User: The target is a chalcone isomerase domain-containing protein from Sphingomonas.

Target sequence: MLGLLIAASVAASNPGWAKFSRQTIGIGPTVTIGRFDEKGTKRSIHWFRFQEDVRVQKDKARTLWADSRNCPAVRTALDALSDVRFGVQAPPDRNDGPVVIQLDGVGYTFENRLAFGPGKEIVSIYARERSPLAIWIDATLDGLKPCWSETAPEQ

Starting binder: GRRRRRDEDEEEEEELDEDDREQIARLVEKIFSRLKKAKARGRLTEDKIEYTFEEAEKNFVKKYAKEIIKELKKRLKKLR

Predicted starting complex, target first:
Amino acid sequence: MLGLLIAASVAASNPGWAKFSRQTIGIGPTVTIGRFDEKGTKRSIHWFRFQEDVRVQKDKARTLWADSRNCPAVRTALDALSDVRFGVQAPPDRNDGPVVIQLDGVGYTFENRLAFGPGKEIVSIYARERSPLAIWIDATLDGLKPCWSETAPEQ
Amino acid sequence: GRRRRRDEDEEEEEELDEDDREQIARLVEKIFSRLKKAKARGRLTEDKIEYTFEEAEKNFVKKYAKEIIKELKKRLKKLR
């Protein structure tokens, strides 16, 4: 009876390999990016997990999912990510730590987790509005709008 | 009738329960901490305060936004 395994959904705590956020006034959603290999085809399935840490009504924090099987915007975003350029002429969008006193506008972050090694190495990037990273994050969130589902992807 | 109209048309503000108030307090602390730091550095303007209120209204349901803005206004007056 090997091979009669029940498919498991991606866990809400799965850290993925990257995370980004769009914040205004110190609050905003976080999106985690991960992947798994589909069992039947061994195809990489990419998923985005949207987590909102503030209540909208009396509901708890909202978690939504999109994955590359049903949402072409997932692959579009990942393809575009390789072309994101961090402005070397705009110091606030350099990865040199948080901007402590930025009040107006939208703040954008992107964190990339290293796949292995003994340390907890994370590359963190902060960027302002209109930076290449900000443009990518906004375009990605817009493109994913029709894709969000409350159901976690099945592996 | 008047009672029926109030029940149907009025978006009656539901009371905030204890969990709501705890969550609102945390949100207010996060938002106000940024405003206080900006004030200390001479970068807090009325435009930035208005922006903060507008964003709160955009990001939270009405009853949350109303209470958050109320608490922020109270704390900002004490900064002066």
């Amino acid at each position: 009876m090997l091979g009669l395994l029940i498919a498991a959904s991606v866990a809400a705590s799965n850290p993925g390999w990257a995370k980004f956020s769009r914040q205004t006034i110190g609050i905003g959603p976080t999106v985690t990016i991960g992947r798994f290999d589909e069992k039947g085809t061994k195809r990489s399935i990419h998923w985005f997990r949207f987590q909102e840490d503030v209540r909208v009504q009396k509901d708890k924090a909202r978690t939504l999912w999109a994955d590359s099987r049903n949402c072409p915007a997932v692959r579009t975003a990942l393809d575009a990510l390789s072309d994101v350029r961090f402005g070397v002429q705009a110091p606030p969008d350099r990865n040199d730590g948080p901007v402590v006193i930025q009040l107006d506008g939208v703040g954008y972050t992107f964190e990339n987790r290293l796949a292995f090694g003994p340390g907890k190495e994370i590359v963190s990037i902060y960027a302002r509005e209109r930076s290449p990273l900000a443009i990518w994050i906004d375009a990605t969130l817009d493109g994913l709008k029709p894709c969000w589902s409350e159901t976690a992807p099945e592996q | 009738g008047r009672r029926r109209r109030r029940d149907e048309d009025e978006e009656e503000e539901e009371e905030l329960d204890e969990d709501d108030r705890e969550q609102i307090a945390r949100l207010v602390e996060k938002i106000f901490s940024r405003l206080k730091k900006a004030k200390a550095r001479g970068r807090l303007t009325e435009d930035k305060i208005e922006y903060t209120f507008e964003e709160a209204e955009k990001n939270f349901v009405k009853k949350y936004a109303k209470e958050i803005i109320k608490e922020l206004k109270k704390r900002l007056k004490k900064l002066r």

Model: All structures and binding effects here are computed estimates, untested by experiment.

User: The first step changes the binder by p.Glu14Gln + p.Arg34Leu + p.Lys37Arg + p.Val61Phe. Arg34 lies against target Ile25 and Gly26 and hydrogen-bonds to Gln102's backbone. Val61 meets target Val56, Lys37 grazes target Ile101, and Glu14 has no stable partner. Is the binder improved?

Model: It appears not; predicted binding worsens, with no reliable placement on the target. Leucine cannot make Arg34's hydrogen bond, which may contribute.

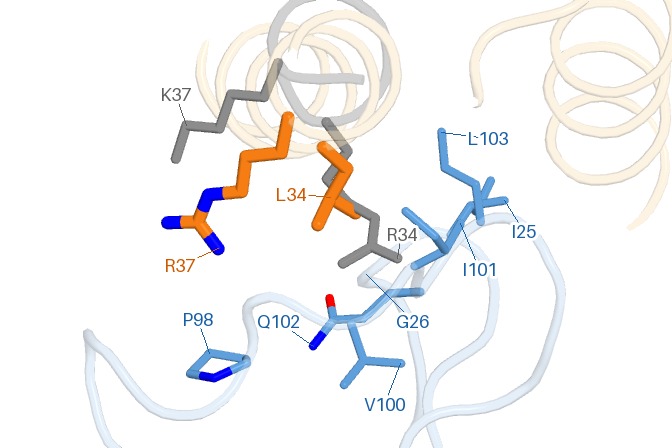
Changes p.Arg34Leu + p.Lys37Arg near target Ile25, Gly26 and Gln102, with old side chains gray, new ones orange and target residues blue. Here and below, any dashes link polar atoms that lie close in one sampled model; the text counts only contacts that most of the models share.

User: Which way does affinity move with p.Ala40Asp + p.Glu55Leu? Ala40 makes no lasting contact, while Glu55, in the third helix, rests on target Thr24 and Ile25 and hydrogen-bonds to that threonine.

Model: Downward, by prediction, and the binding position becomes uncertain. This site may suit glutamate's polar tip better than a hydrocarbon.

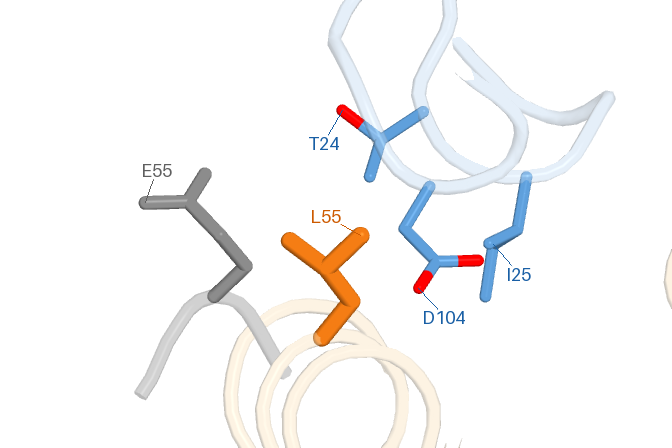
Change p.Glu55Leu beside target Thr24 and Ile25.

User: Would p.Asp20Ser + p.Glu55Gln disrupt binding? Asp20 has no regular partner, and Glu55 is still against target Thr24 and Ile25.

Model: Yes, modelled binding weakens, without a dependable pose. Glutamine keeps glutamate's length, so charge may matter, though both changes remove one.

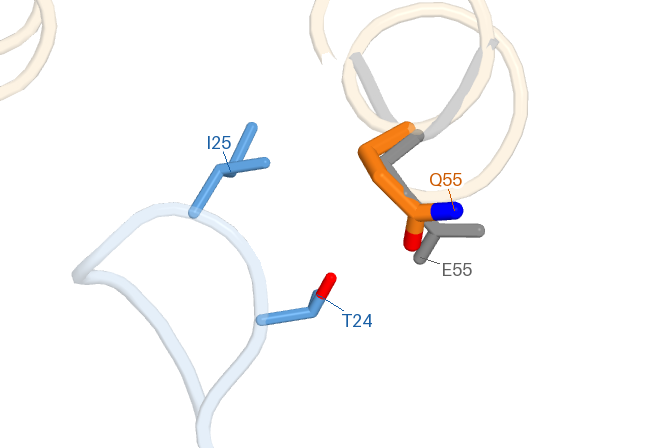
Change p.Glu55Gln, overlaid on the earlier pose, by target Thr24 and Ile25.

User: Is p.Lys30Arg + p.Asn59Met worth pursuing? Lys30, in the second helix, only brushes target Asp53; Asn59, in the third, brushes target Thr24 and Ile27.

Model: Yes, it is predicted to bind far better and becomes the current lead. Arg30 lies on target Ile27. Met59 covers target Thr24, Ile25 and Ile27 and forms a backbone hydrogen bond with Gln57. Burying these isoleucines plausibly outweighs the loss of binder Tyr51's hydrogen bond to target Thr24, though neither change can be credited alone.

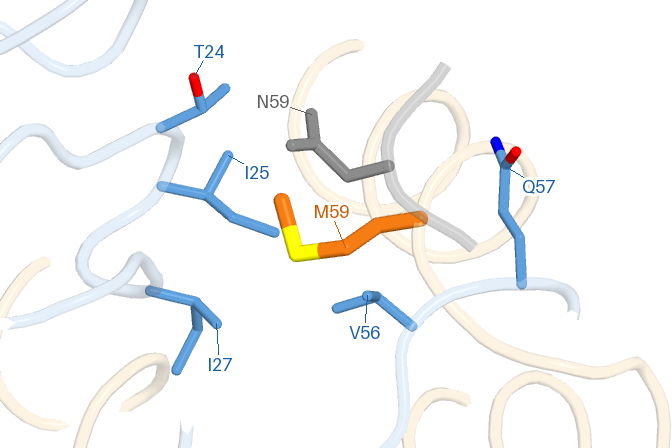
Change p.Asn59Met among target Thr24, Ile25, Ile27 and Gln57.

User: True or false: against the current lead, p.Gln23Gly + p.Arg30Met + p.Lys48Gly + p.Lys58Ser favors binding. Gln23 skims target residues 53–55 and Arg30 covers target Ile27. Lys48 meets target Leu103 and salt-bridges to Asp104, while Lys58's backbone bonds to target Gln57.

Model: False; it is expected to disfavor binding strongly, and no trustworthy pose emerges. The salt bridge becomes impossible, and two glycines could loosen the helices.

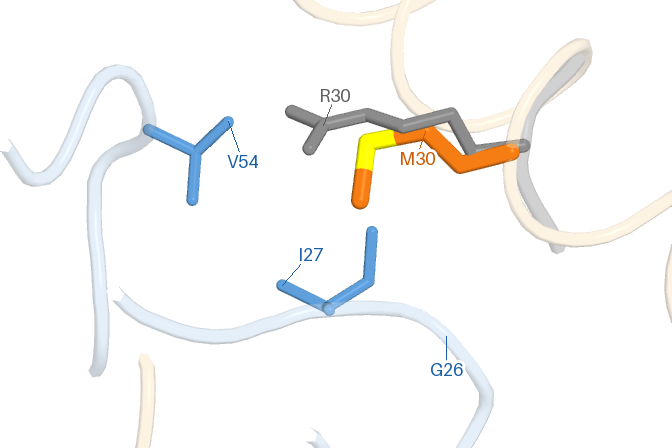
Change p.Arg30Met, overlaid on the earlier pose, near target Ile27 and Val54.

User: Does p.Arg43Tyr + p.Lys48Trp + p.Tyr51Asn + p.Met59Ser improve the binder? Arg43 grazes target Leu103, Lys48 pairs with target Asp104, and Met59 covers the target's isoleucines. Tyr51 contacts target Ile25, Leu103 and Asp104 and hydrogen-bonds to Gly105's backbone.

Model: It appears not; predicted binding falls sharply and placement is unreliable. Small polar residues at 51 and 59 probably leave hydrophobic surface uncovered, and tryptophan offers no charge.

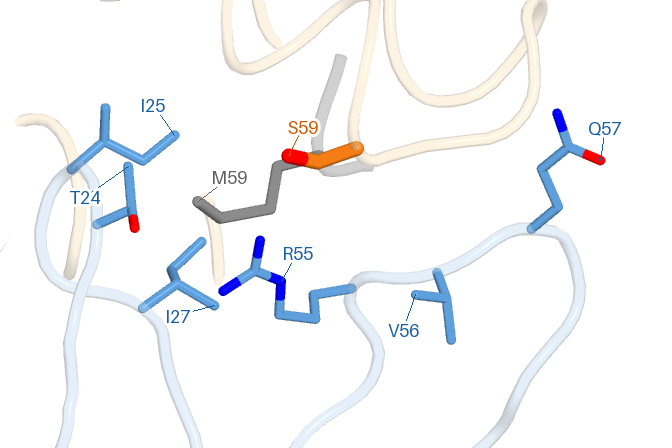
Change p.Met59Ser facing target Thr24, Ile25 and Ile27.

User: Where does affinity go with p.Leu35Met + p.Phe60Leu? Leu35 sits against target Leu103, and Phe60, in a loop, spans target Ile27, Val54 and Val56.

Model: Down, in the prediction. Met35 hardly reaches target Leu103, and Leu60 keeps only target Ile27. Binder Arg30 trades that isoleucine for a hydrogen bond to target Gly26's backbone, while binder Ile31 and Met59 leave target Ile25. The combined loss of hydrophobic contact is the likely cause.

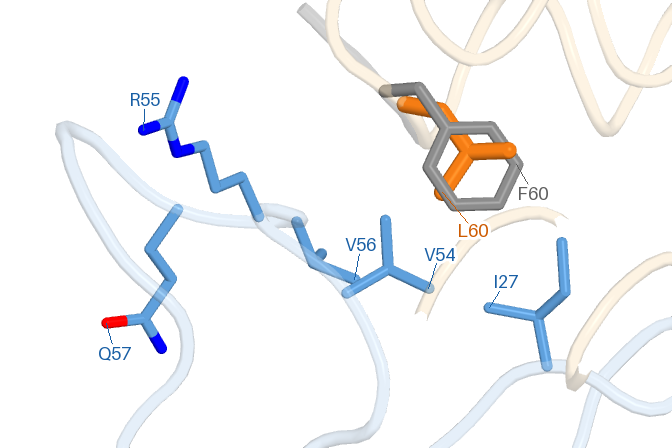
Change p.Phe60Leu near target Ile27, Val54 and Val56.

User: Would p.Gln23Asn + p.Glu55Leu disrupt binding? Gln23 lightly touches target residues 53–55, and Glu55 lies along target Thr24 and Ile25.

Model: Yes, severely, according to the prediction, which finds no convincing pose. Leu55 again accompanies a decline, so it is the likelier cause.

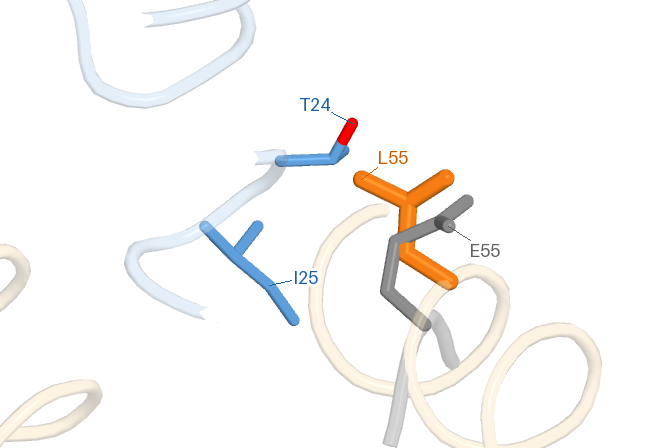
Change p.Glu55Leu next to target Thr24 and Ile25.

User: Is p.Tyr51Arg + p.Lys58Gly + p.Phe60Val + p.Val61Leu worth pursuing? Tyr51 reaches target Ile25 and residues 103–105, Phe60 spans target Ile27, Val54 and Val56, and Lys58 and Val61 both meet target Gln57.

Model: No, its predicted binding is much worse, with no settled placement. Removing two aromatic rings may strip cover from both sides of the interface.

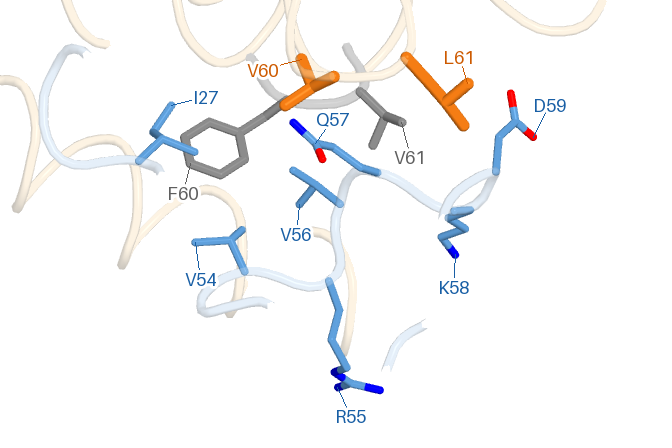
Changes p.Phe60Val + p.Val61Leu near target Ile27, Val54, Val56 and Gln57.

User: True or false: p.Ile31Val + p.Lys48Phe + p.Lys58Asn + p.Val61Ala favors binding. Ile31 touches target Ile25 and Ile27, Lys48 pairs with target Asp104, and Lys58 and Val61 contact target Gln57.

Model: False; modelled binding suffers greatly, and the pose is uncertain. Shorter side chains at 31 and 61 may leave gaps, and phenylalanine cannot supply the salt bridge.

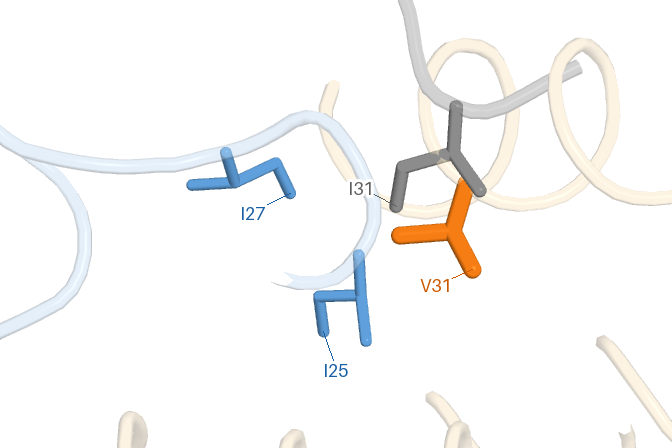
Change p.Ile31Val opposite target Ile25 and Ile27.

User: Is the binder improved by p.Arg43Gln + p.Phe60Leu? Arg43, in a loop, just reaches target Leu103; Phe60 covers target Ile27, Val54 and Val56.

Model: It appears not; predicted binding is about the same, so the current lead stays. Gln43 skims target Val100, Ile101 and Leu103, and Leu60 again retains only target Ile27. Binder Ile31 loses target Ile25, while binder Arg30 bonds to target Gly26's backbone. Leucine at 60 seems tolerable in this combination, though the contacts don't fully explain why.

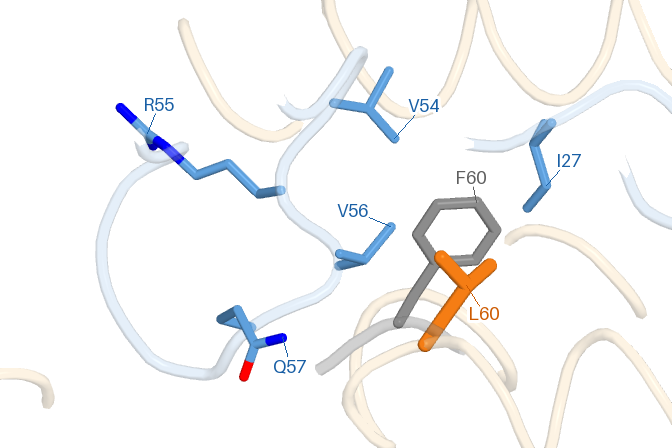
Change p.Phe60Leu beside target Ile27, Val54 and Val56.

User: Which way does affinity move with p.Gln23Lys + p.Lys48Ser + p.Thr52Asp + p.Phe60Asn? Gln23 grazes target residues 53–55, Lys48 pairs with target Asp104, Thr52 rests on target Ile25, and Phe60 covers target Ile27, Val54 and Val56.

Model: Steeply downward in the prediction, with no credible pose. Aspartate and asparagine probably suit those hydrophobic partners poorly, and serine gives up the salt bridge.

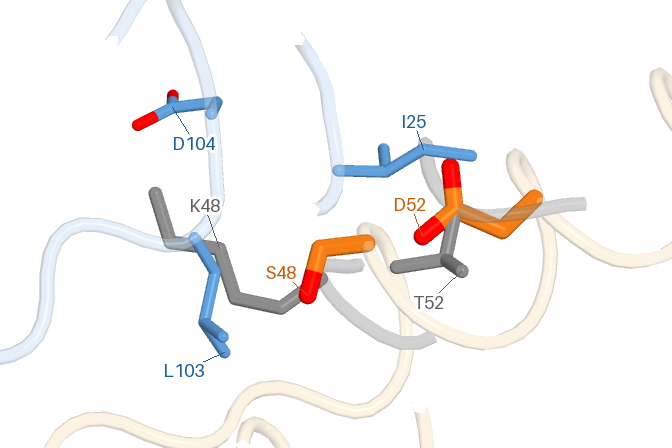
Changes p.Thr52Asp + p.Lys48Ser, overlaid on the earlier pose, near target Ile25, Leu103 and Asp104.

User: Would p.Leu27Ala + p.Arg43Gln disrupt binding? Leu27, in the second helix, presses on target Ile27 and Val54, while Arg43 grazes target Leu103.

Model: No, it enhances predicted binding and becomes the current lead. Ala27 scarcely touches those partners, but Gln43 hydrogen-bonds to the backbone of target Val99 and Ile101 and lies against Val100. Binder Asp19 and Asp20 gain salt bridges to target Arg55 and Lys58 respectively, and binder Gln23 bonds to target Arg55's backbone. The smaller alanine may let the helix settle closer; Gln43 brings no gain when paired with Leu60, so context seems important.

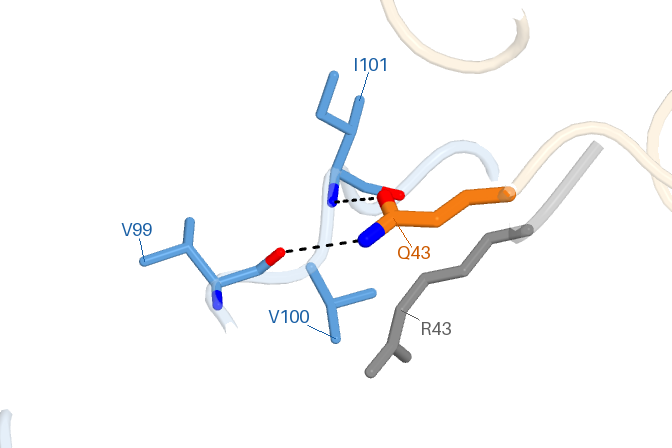
Change p.Arg43Gln along target Val99, Val100 and Ile101.

User: Is p.Lys48Val + p.Glu55Asp worth pursuing? Lys48 contacts target Leu103 and salt-bridges to Asp104; Glu55 rests on target Thr24 and Ile25.

Model: No, it is expected to bind far worse and lacks a reliable pose. Valine cannot form the salt bridge, and aspartate keeps the charge but may be too short. Either could be responsible.

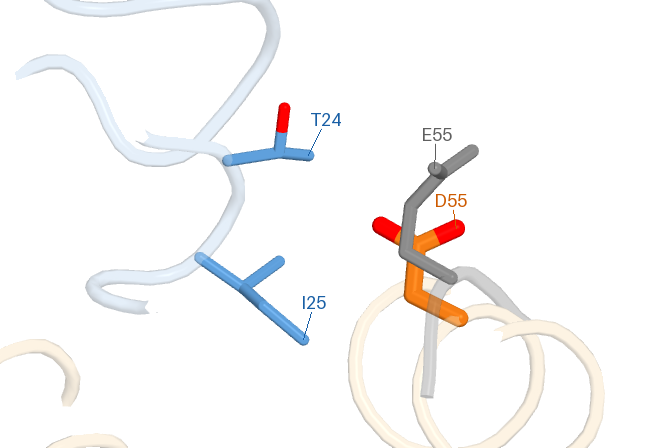
Change p.Glu55Asp, overlaid on the earlier pose, by target Thr24 and Ile25.

User: True or false: p.Gln43Leu + p.Tyr64Leu favors binding. Gln43 bonds to the backbone of target Val99 and Ile101, and Tyr64, in the fourth helix, lies on target Val56 and Gln57.

Model: False; predicted binding weakens. Leu43 only brushes target Ile101 and Leu103, Leu64 has no lasting contact, and binder Leu35 loses target Leu103. Even this hydrophobic target loop has polar backbone groups, which an amide can probably exploit better than leucine.

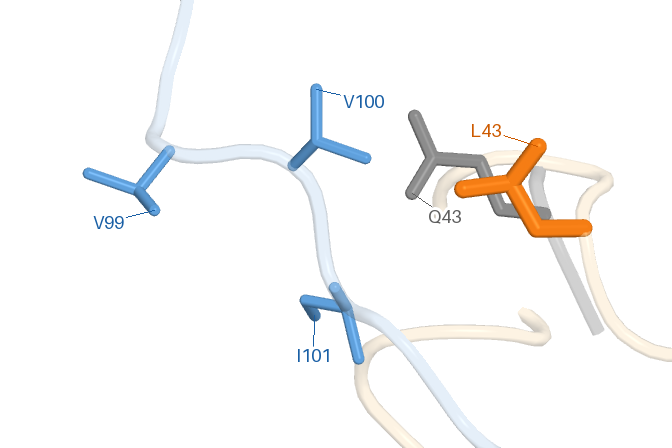
Change p.Gln43Leu along target Val99, Val100 and Ile101.

User: Does p.Gln23Asn + p.Ala25Leu + p.Arg41Tyr + p.Val61Glu improve the binder? Gln23 bonds to target Arg55's backbone, Ala25 has no stable partner, and Arg41 meets target Ile101. Val61 touches target Gln57 and pairs backbones with Val56.

Model: It appears so; predicted binding improves, making this the current lead. Asn23 keeps the hydrogen bond and adds target Val54, while Leu25 makes no steady contact. Tyr41 covers target Val99 and Ile101. Glu61 keeps valine's contacts and adds a hydrogen bond to target Lys58's backbone. Binder Arg26 also gains target Asp53 and Val54, and binder Lys37 gains target Ile101. Broader coverage probably helps, but no single change is isolated.

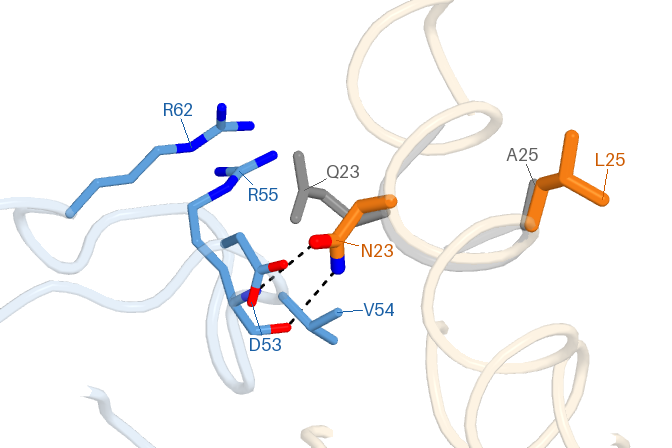
Changes p.Gln23Asn + p.Ala25Leu near target Asp53, Val54 and Arg55.

User: Which design is best overall?

Model: That one, which has a confidently modelled interface and is predicted to bind far better than the start. It carries p.Gln23Asn + p.Ala25Leu + p.Leu27Ala + p.Lys30Arg + p.Arg41Tyr + p.Arg43Gln + p.Asn59Met + p.Val61Glu.

Final binder: GRRRRRDEDEEEEEELDEDDRENILRAVERIFSRLKKAKAYGQLTEDKIEYTFEEAEKMFEKKYAKEIIKELKKRLKKLR

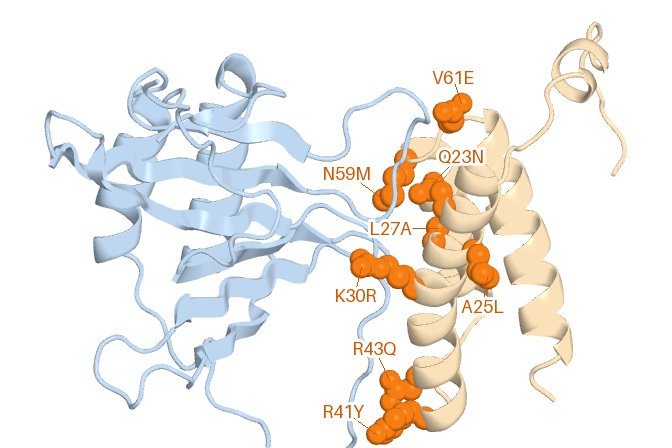
The final complex, with the target pale blue, the binder pale orange and side chains that differ from the start as orange spheres.

User: What does this target want from a binder?

Model: The predictions favor nonpolar cover for its loops. Binder Ile31, Tyr51, Thr52, Met59 and Phe60 surround target Ile25 and Ile27, while binder Leu35, Ala38 and Tyr41 cover target Val99, Ile101 and Leu103. Binder Tyr64 lies over target residues 56–58, and a small residue at binder position 27 appears compatible with a good fit.

They also favor polar side chains that reach the target's backbone, namely the binder's Asn23, Arg34, Gln43, Tyr51 and Glu61. Complementary charges complete the interface: binder Asp17, Asp19 and Asp20 face the target's Arg55, Lys58 and Arg62, binder Arg30 pairs with target Asp53, and binder Lys48 with target Asp104.

Since changes always come in groups, the cautions are inferences. The predictions argue against replacing binder Lys48 or Glu55, putting small polar residues at binder positions 51, 59 or 60, charging position 52, or trading the hydrogen-bonding side chains at 34 and 43 for leucine.